# Shaping a minibinder for a CARD domain-containing protein

The target is a CARD domain-containing protein from Rhabditidae, or possibly one domain of it.

Target sequence: MAVSCSQAVADIRATQAQHLDSLRPTLHGLNIKDIVPILVARNVLKSYEMGAVYSKDSIEAQVDVLIALLKTKSHWIGPLTDALIRNGQAPVAKKLLELQANA

Starting binder, 94 residues: MDADEILRKKLFAQIFLIALSLAEGSISRRKAIRKLRRIIRSLRRLIRRARRRGDRERERRFRRNVRQAREVIRYARNGEGDLDEFFDRYLDDL

This is the structural model for those sequences.
């Protein structure tokens, strides 16, 4: 009996969401101002979701909103990797890829 | 849980990471090729399982990952290809 497609997608999303929890301390150390627009341009976030991120008063709160939003998406690892590399955060991008490579 | 798709995503992240390491000079060509050959063996097992199940979509997806690993091997062995084009072309497969 095949596992349902909706259950398989949920399992993959949950596994990938764990990477964001692991990265949270590292992401808190980043100014995400230039990362979020790239995620909108790559159709991971909607414009109103970018507004929700920027509505927060601190970098840590903005990062936490960003993480919460990304956990609802099924296609964010490539776009976030790209955004990190473009903004001089290749070590963080490599850390994300290492989490996925060892999952 | 879909263990085969989770494994495929893990293996492709390993391919991508090896390509990044080659681009920045942090892995030797010999070590990169050895790791990529191990990854291809794992993907071939997934291909055989997909074929036995008649799952042509998964078989095509796994074969694409084999081709991607082979692109990186050709770069490491012969300098053939361009890793920046590899990143641009395959980023969305992560």
């Amino acid at each position: 009996m095949a596992v349902s497609c909706s259950q398989a997608v949920a399992d993959i999303r949950a596994t990938q969401a764990q990477h964001l929890d692991s990265l949270r301390p590292t992401l808190h150390g980043l100014n995400i101002k230039d990362i979020v627009p790239i995620l909108v341009a790559r159709n991971v976030l909607k414009s109103y979701e970018m507004g929700a991120v920027y509505s927060k008063d601190s970098i840590e709160a903005q990062v936490d909103v960003l993480i919460a939003l990304l956990k609802t998406k099924s296609h964010w690892i490539g776009p976030l990797t790209d955004a990190l590399i473009r903004n001089g955060q290749a070590p963080v991008a490599k850390k994300l890829l290492e989490l996925q490579a060892n999952a | 849980m879909d263990a085969d798709e989770i494994l495929r995503k893990k293996l492709f992240a390993q391919i991508f990471l090896i390509a990044l390491s080659l681009a920045e000079g942090s892995i030797s060509r010999r070590k990169a090729i050895r790791k990529l050959r191990r990854i291809i063996r794992s993907l071939r097992r997934l291909i055989r399982r997909a074929r036995r199940r008649g799952d042509r979509e998964r078989e095509r997806r796994f074969r694409r990952n084999v081709r991607q690993a082979r692109e990186v091997i050709r770069y490491a062995r012969n300098g053939e290809g361009d890793l920046d084009e590899f990143f641009d072309r395959y980023l969305d497969d992560l």

Every structure here, and the effect of every sequence change, is a model's prediction rather than a measurement.

## The binder's tail

What happens with I to L at position 6, D to E at position 92 and L to Q at position 94? Binder I6 grazes target T15, binder D92 forms a salt bridge with target R42, and the binder's last residue, L94, nestles against target I77, G78, T81 and L97. Predicted binding is greatly reduced, and the model cannot place the binder reliably. A polar glutamine probably suits that largely nonpolar patch poorly, though the other substitutions may contribute.

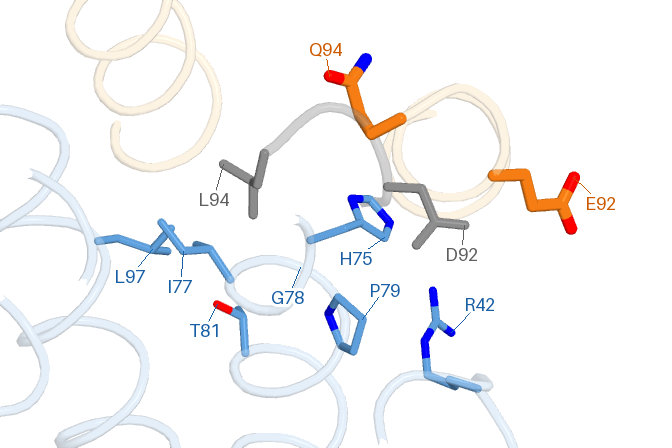
Binder L to Q at position 94 and D to E at position 92, laid onto the earlier pose near target R42, I77 and L97, with old side chains gray, new ones orange and target residues blue. Here and below, any dashes link polar atoms that lie close in one sampled model; only those that persist from model to model count as bonds in the text.

How does the starting design respond to M to F at position 1, Q to E at position 14 and L to R at position 94? Binder M1 brushes target V3 and D11, binder Q14 hydrogen-bonds to the backbone of target A101, and binder L94 covers the patch just described. This variant is far less likely to bind, by the model, and its position is uncertain. Both steps remove the terminal leucine, which suggests that its nonpolar packing matters.

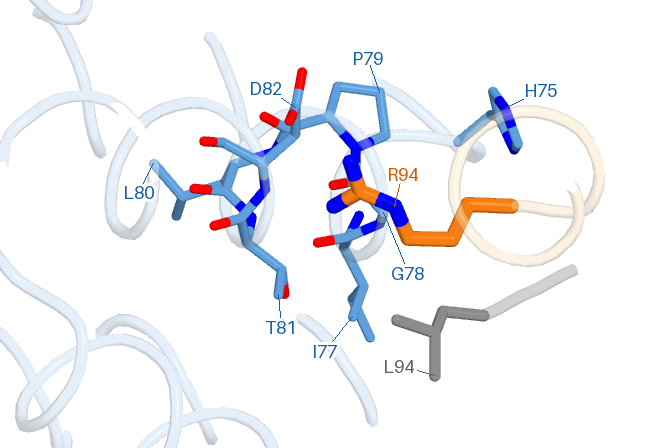
Binder L to R at position 94, laid onto the earlier pose near target I77, G78 and T81.

## The start of the binder's first helix

What about D to L at position 2 with K to R at position 10? Binder D2 only skims target A8 and D11, while binder K10 rests on target A101 and N102. Predicted binding is improved, making this the running best. Binder L2 now packs against target A8 and D11, and binder R10 adds a hydrogen bond to the backbone of target A103. Either could help: leucine removes a negative charge beside an aspartate, and arginine offers more hydrogen-bond donors than lysine.

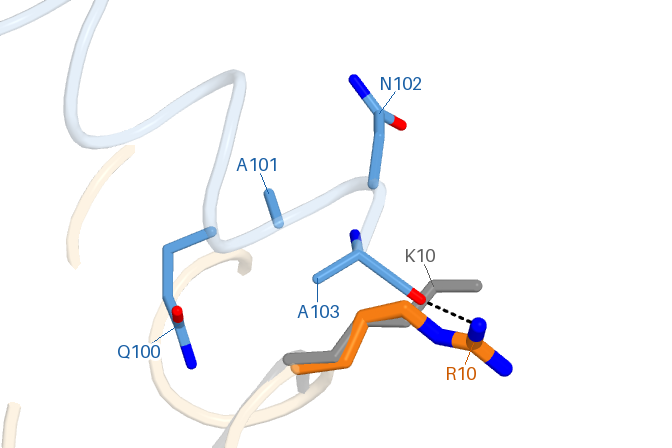
Binder K to R at position 10, beside target A101, N102 and A103.

## The binder's fourth helix

Do F to L at position 87 and D to R at position 88 matter? Neither original residue holds a consistent contact with the target. Predicted binding is reduced. The replacements make no lasting contact either, and binder R10 loses its packing against target N102. The local contacts do not explain this result.

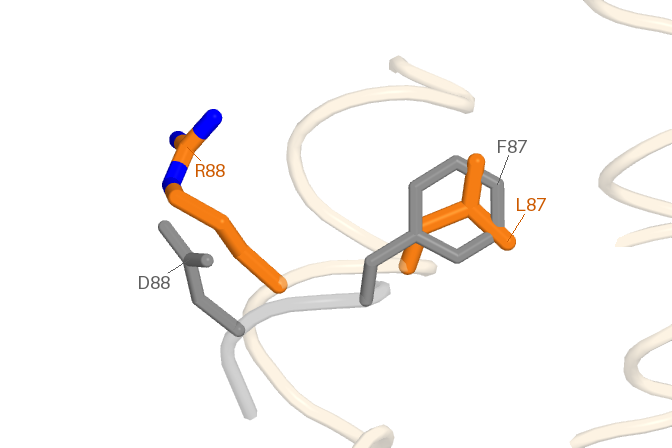
Binder F to L at position 87 and D to R at position 88, with no target residue close enough to draw.

## Along the binder's first helix

What if D to R at position 88 is paired with S to E at position 21? Binder S21 lightly touches target K94, and binder D88 has no regular partner on the target. The model rates this less likely to bind than the running best. Binder E21 still only grazes the lysine, and binder R10 again loses target N102. Arginine at position 88 is common to this step and the previous one, making it a suspect, though it is never tested alone.

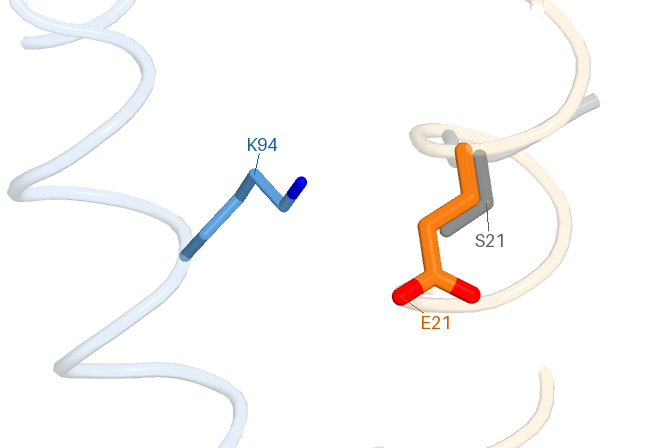
Binder S to E at position 21, near target K94.

How do S to P at position 21 and E to R at position 24 fare? Both original residues face target K94, the serine brushing it and the glutamate forming a salt bridge. Predicted binding drops. Binder P21 has no settled contact, binder R24 just reaches target A90, and binder Q14 loses its hydrogen bond. New contacts, including a salt bridge from binder D88 to target R86, apparently do not compensate. Proline may distort the helix, and arginine brings positive charge toward a lysine.

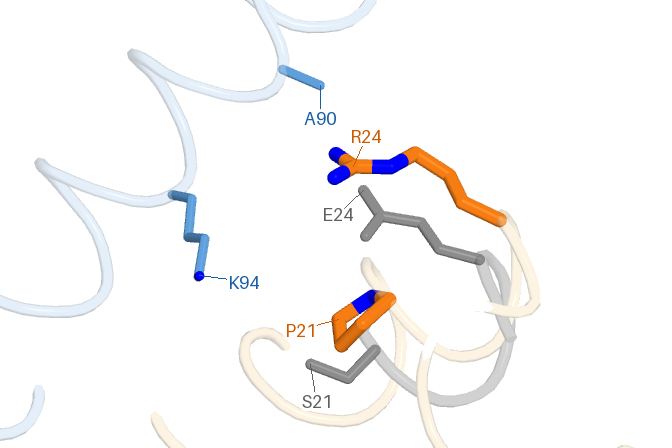
Binder E to R at position 24 and S to P at position 21, near target A90 and K94.

What follows from L to K at position 2, I to Y at position 6, A to L at position 13 and E to W at position 24? Binder L2 lies against target A8 and D11, and binder I6 grazes target I12. Binder A13 sits on target Q100 and A101, while binder E24 pairs with target K94. Predicted binding falls sharply, leaving no dependable arrangement to inspect. Leucine may be too bulky for the alanine's place, but any of these substitutions could be responsible.

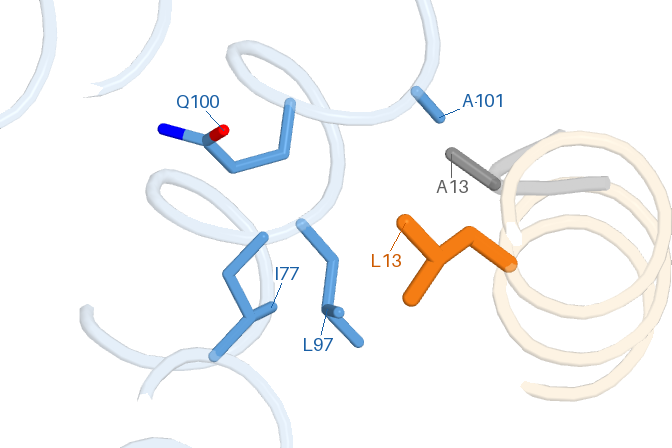
Binder A to L at position 13, with target I77, L97, Q100 and A101.

Does anything change with R to K at position 10 and E to T at position 24? Binder R10 touches target A101 and N102 and hydrogen-bonds to target A103; binder E24 has its salt bridge. By the model, binding becomes less likely. Binder K10 keeps only target A101, while binder T24 and S26 both hydrogen-bond to target K94. Losing the backbone bond, the charge pair or both may outweigh those gains.

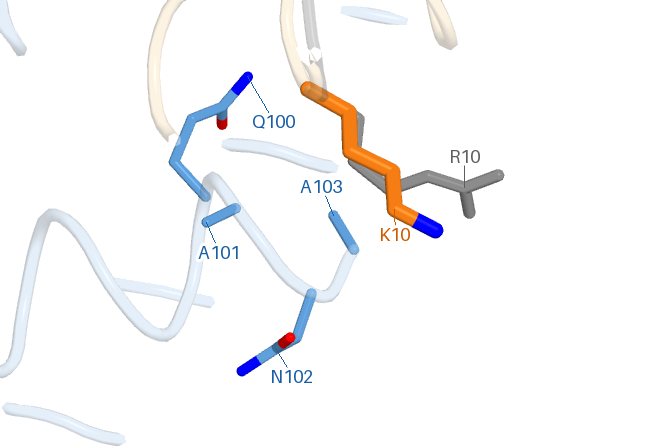
Binder R to K at position 10, beside target A101, N102 and A103.

## Around target K94

What is the effect of S to Q at position 21, E to Q at position 24 and D to N at position 92? Binder S21 skims target K94, and binder E24 and D92 form salt bridges with target K94 and R42, respectively. The result is reduced predicted binding. Both glutamines make only glancing contact with target K94, as does binder N92 with target P79, although binder L91 gains packing against target R42. Neutral amides cannot form the lost charge pairs, which plausibly explains the decline.

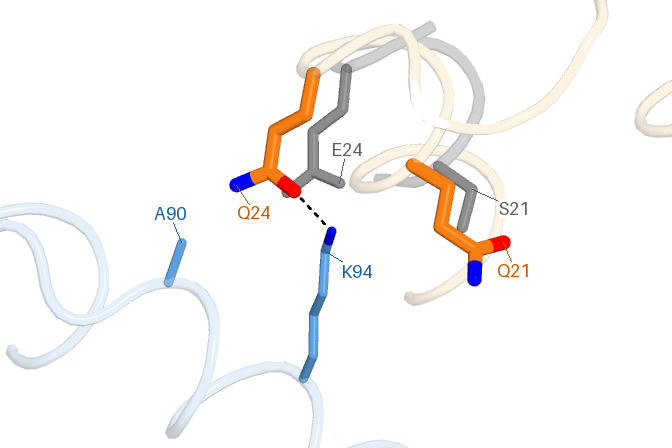
Binder E to Q at position 24 and S to Q at position 21, near target A90 and K94.

Where do I to V at position 6, L to I at position 20 and S to D at position 26 lead? Binder I6 brushes target I12, binder L20 presses against target I85 and K94, and binder S26 grazes that lysine. Predicted binding is lower than for the running best. Yet binder V6 packs against target I12, binder I20 keeps the leucine's partners, and binder D26 gains a salt bridge to target K94. The cost may lie elsewhere: binder D88 nears the like-charged target D82, and binder L2 and R10 lose target D11 and N102, respectively.

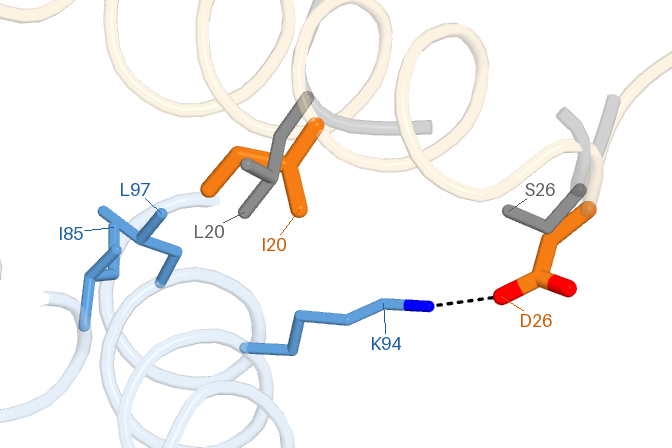
Binder L to I at position 20 and S to D at position 26, with target I85, K94 and L97.

How about Q to A at position 14, S to E at position 21 and A to R at position 23? Binder Q14 packs against and hydrogen-bonds to target A101, binder S21 skims target K94, and binder A23 has no consistent contact. The model finds this variant more likely to bind, and it becomes the running best. Binder A14 and R23 merely brush target A101 and I85, respectively, and binder E21 sits near the similarly charged target E98. These contacts do not explain the gain, but the glutamine's hydrogen bond is evidently dispensable here.

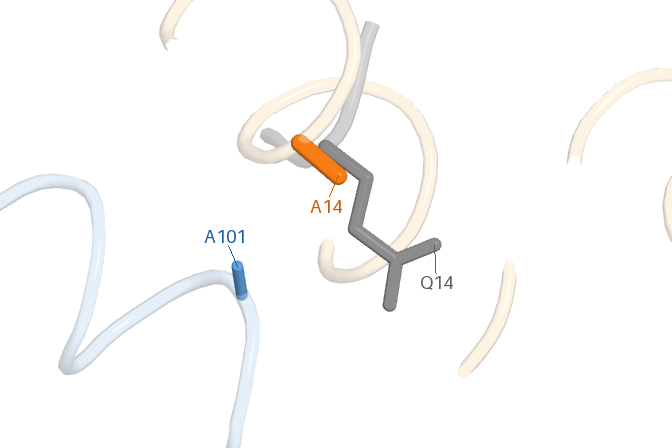
Binder Q to A at position 14, beside target A101.

## The surface around target G78, I85 and L97

What comes of K to R at position 9, R to M at position 10 and L to F at position 94? Binder K9 leans on target I12, binder R10 bonds to the backbone of target A103, and binder L94 covers target I77, G78, T81 and L97. Predicted binding is much reduced. Binder R9 only grazes target Q16, binder M10 still packs but loses the hydrogen bond, and binder F94 misses target T81. The tail may need leucine's shape as well as its greasiness, though this step cannot separate the losses.

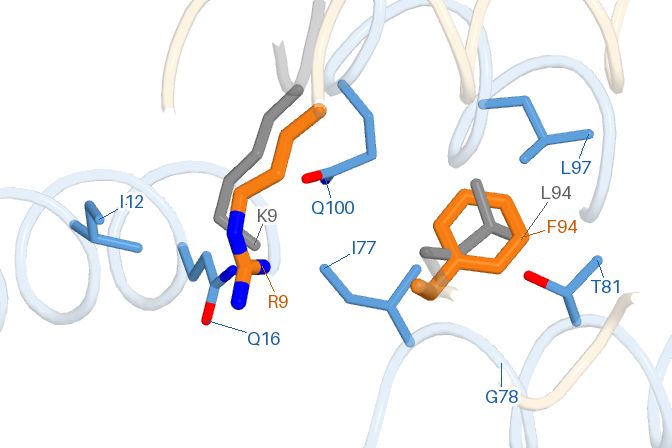
Binder L to F at position 94 and K to R at position 9, with target I12, Q16, I77, T81 and L97.

Do L to R at position 20 and L to I at position 91 make a difference? Binder L20 contacts target I85 and K94, and binder L91 contacts target G78 and D82. Predicted binding is essentially unchanged, so the running best stays. Binder R20 retains target I85, and binder I91 adds target T81. Arginine's hydrocarbon stem may partly stand in for leucine, or the substitutions may offset each other.

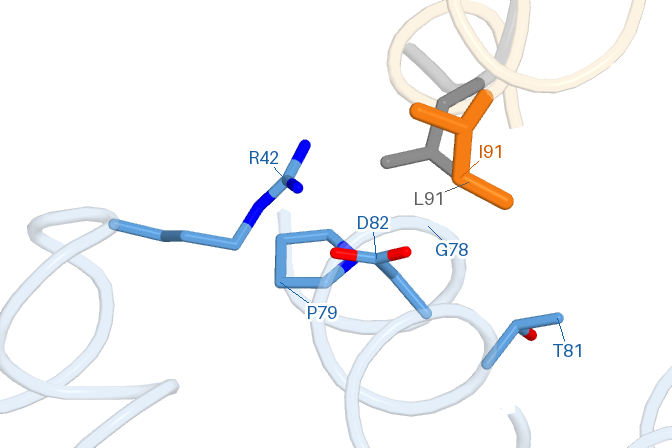
Binder L to I at position 91, near target G78, T81 and D82.

What happens with L to I at position 17 and L to F at position 20? Binder L17 lies across target K94, L97 and E98, while binder L20 meets target I85 and K94. Binding becomes far less likely, by the model. Neither replacement packs against target K94, and binder F20 now reaches target A90 and L97. Binder L91 also loses target G78. Altered side-chain shapes probably disturb the fit, despite a new salt bridge from binder E21 to target K94.

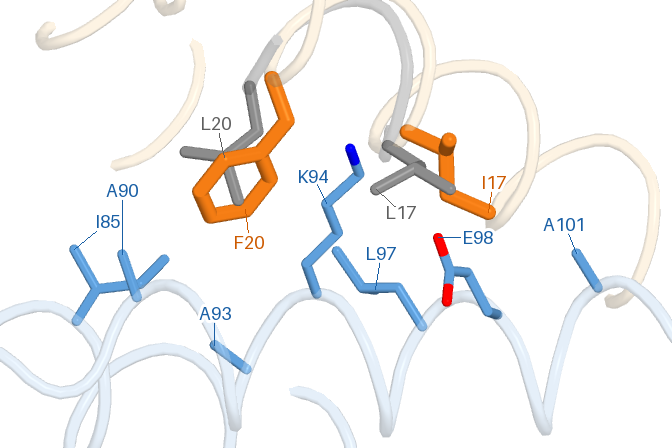
Binder L to F at position 20 and L to I at position 17, with target I85, A90, K94 and L97.

How does the running best take F to L at position 16, E to Q at position 24, D to K at position 88 and L to M at position 94? Binder F16 rests on target L97, binder E24 pairs with target K94, binder D88 brushes target R86, and binder L94 occupies its usual patch. Predicted binding declines. Binder L16 keeps target L97, binder Q24 settles against target A90, and binder K88 skims target D82 and R86. Binder M94 gains target Q100 but, like phenylalanine, misses target T81, one possible cause among several.

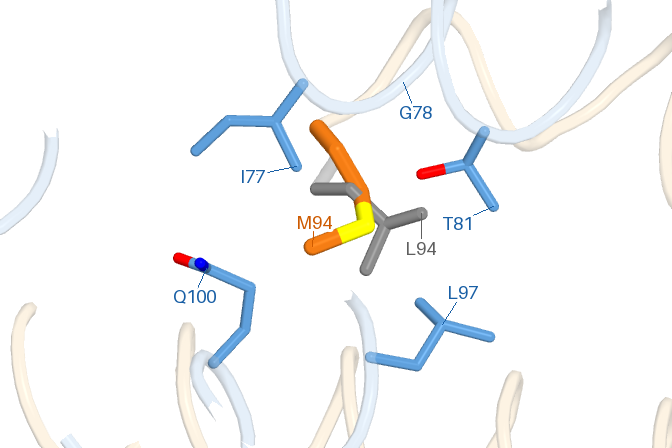
Binder L to M at position 94, with target I77, G78, T81, L97 and Q100.

## The rim and the binder's body

What do E to T at position 5, R to I at position 61, L to P at position 83 and Y to N at position 90 do? Binder E5 now only grazes target I12, and the others have no lasting target contact. Predicted binding is improved, and these substitutions are carried forward. The new residues touch the target no more than the old ones did. Elsewhere, binder F16, L20 and E24 gain packing against target T81, A93 and A90, respectively, while binder E24 loses its salt bridge. An indirect shift in how the binder sits may be responsible, but no single substitution can be credited.

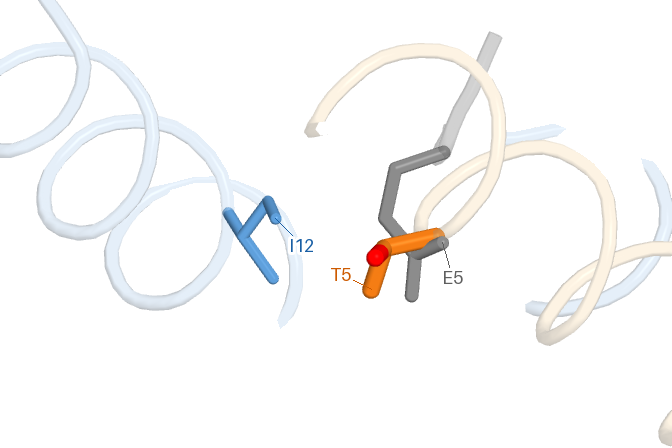
Binder E to T at position 5, near target I12.

## What this target wants

That last design is the best overall, with predicted binding far above that of the start.

Final binder: MLADTILRKRLFAAIFLIALELREGSISRRKAIRKLRRIIRSLRRLIRRARRRGDRERERIFRRNVRQAREVIRYARNGEGDPDEFFDRNLDDL

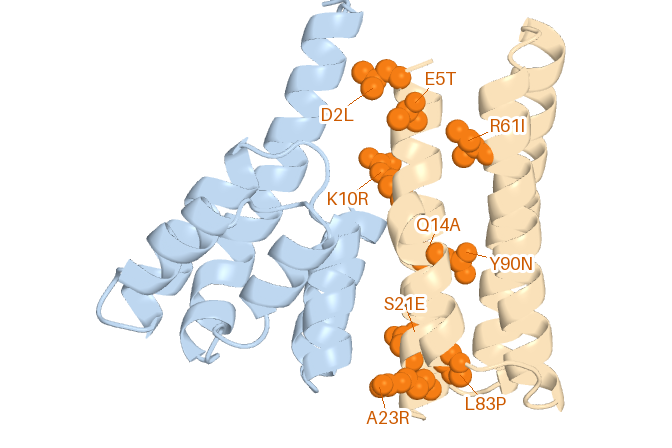
The final complex, with the target pale blue, the binder pale orange and side chains that differ from the start as orange spheres.

The predictions favor a mostly nonpolar face on the binder's first helix. Binder L2 and I6 meet target I12, the small binder A13 fits against target Q100 and A101, and binder F16, L17 and L20 cover the surface around target I85, K94 and L97. At the other end, binder L91 and L94 pack around target G78. Every variant that replaces the terminal leucine has lower predicted binding, though each carries other substitutions too.

Among polar binder residues, the model favors arginine at position 10, bonded to the backbone of target A103, and acidic side chains at positions 24, 88 and 92. In the final complex, binder E24 packs against target A90 and K94 without a salt bridge, binder D88 pairs with target R42 and R86, and binder D92 hydrogen-bonds to target H75.

The predictions argue against neutralizing or reversing those charges, putting proline in the first helix, enlarging binder A13 or reshaping binder L17 and L20 together. Because the substitutions all come in groups, each of these preferences remains an inference.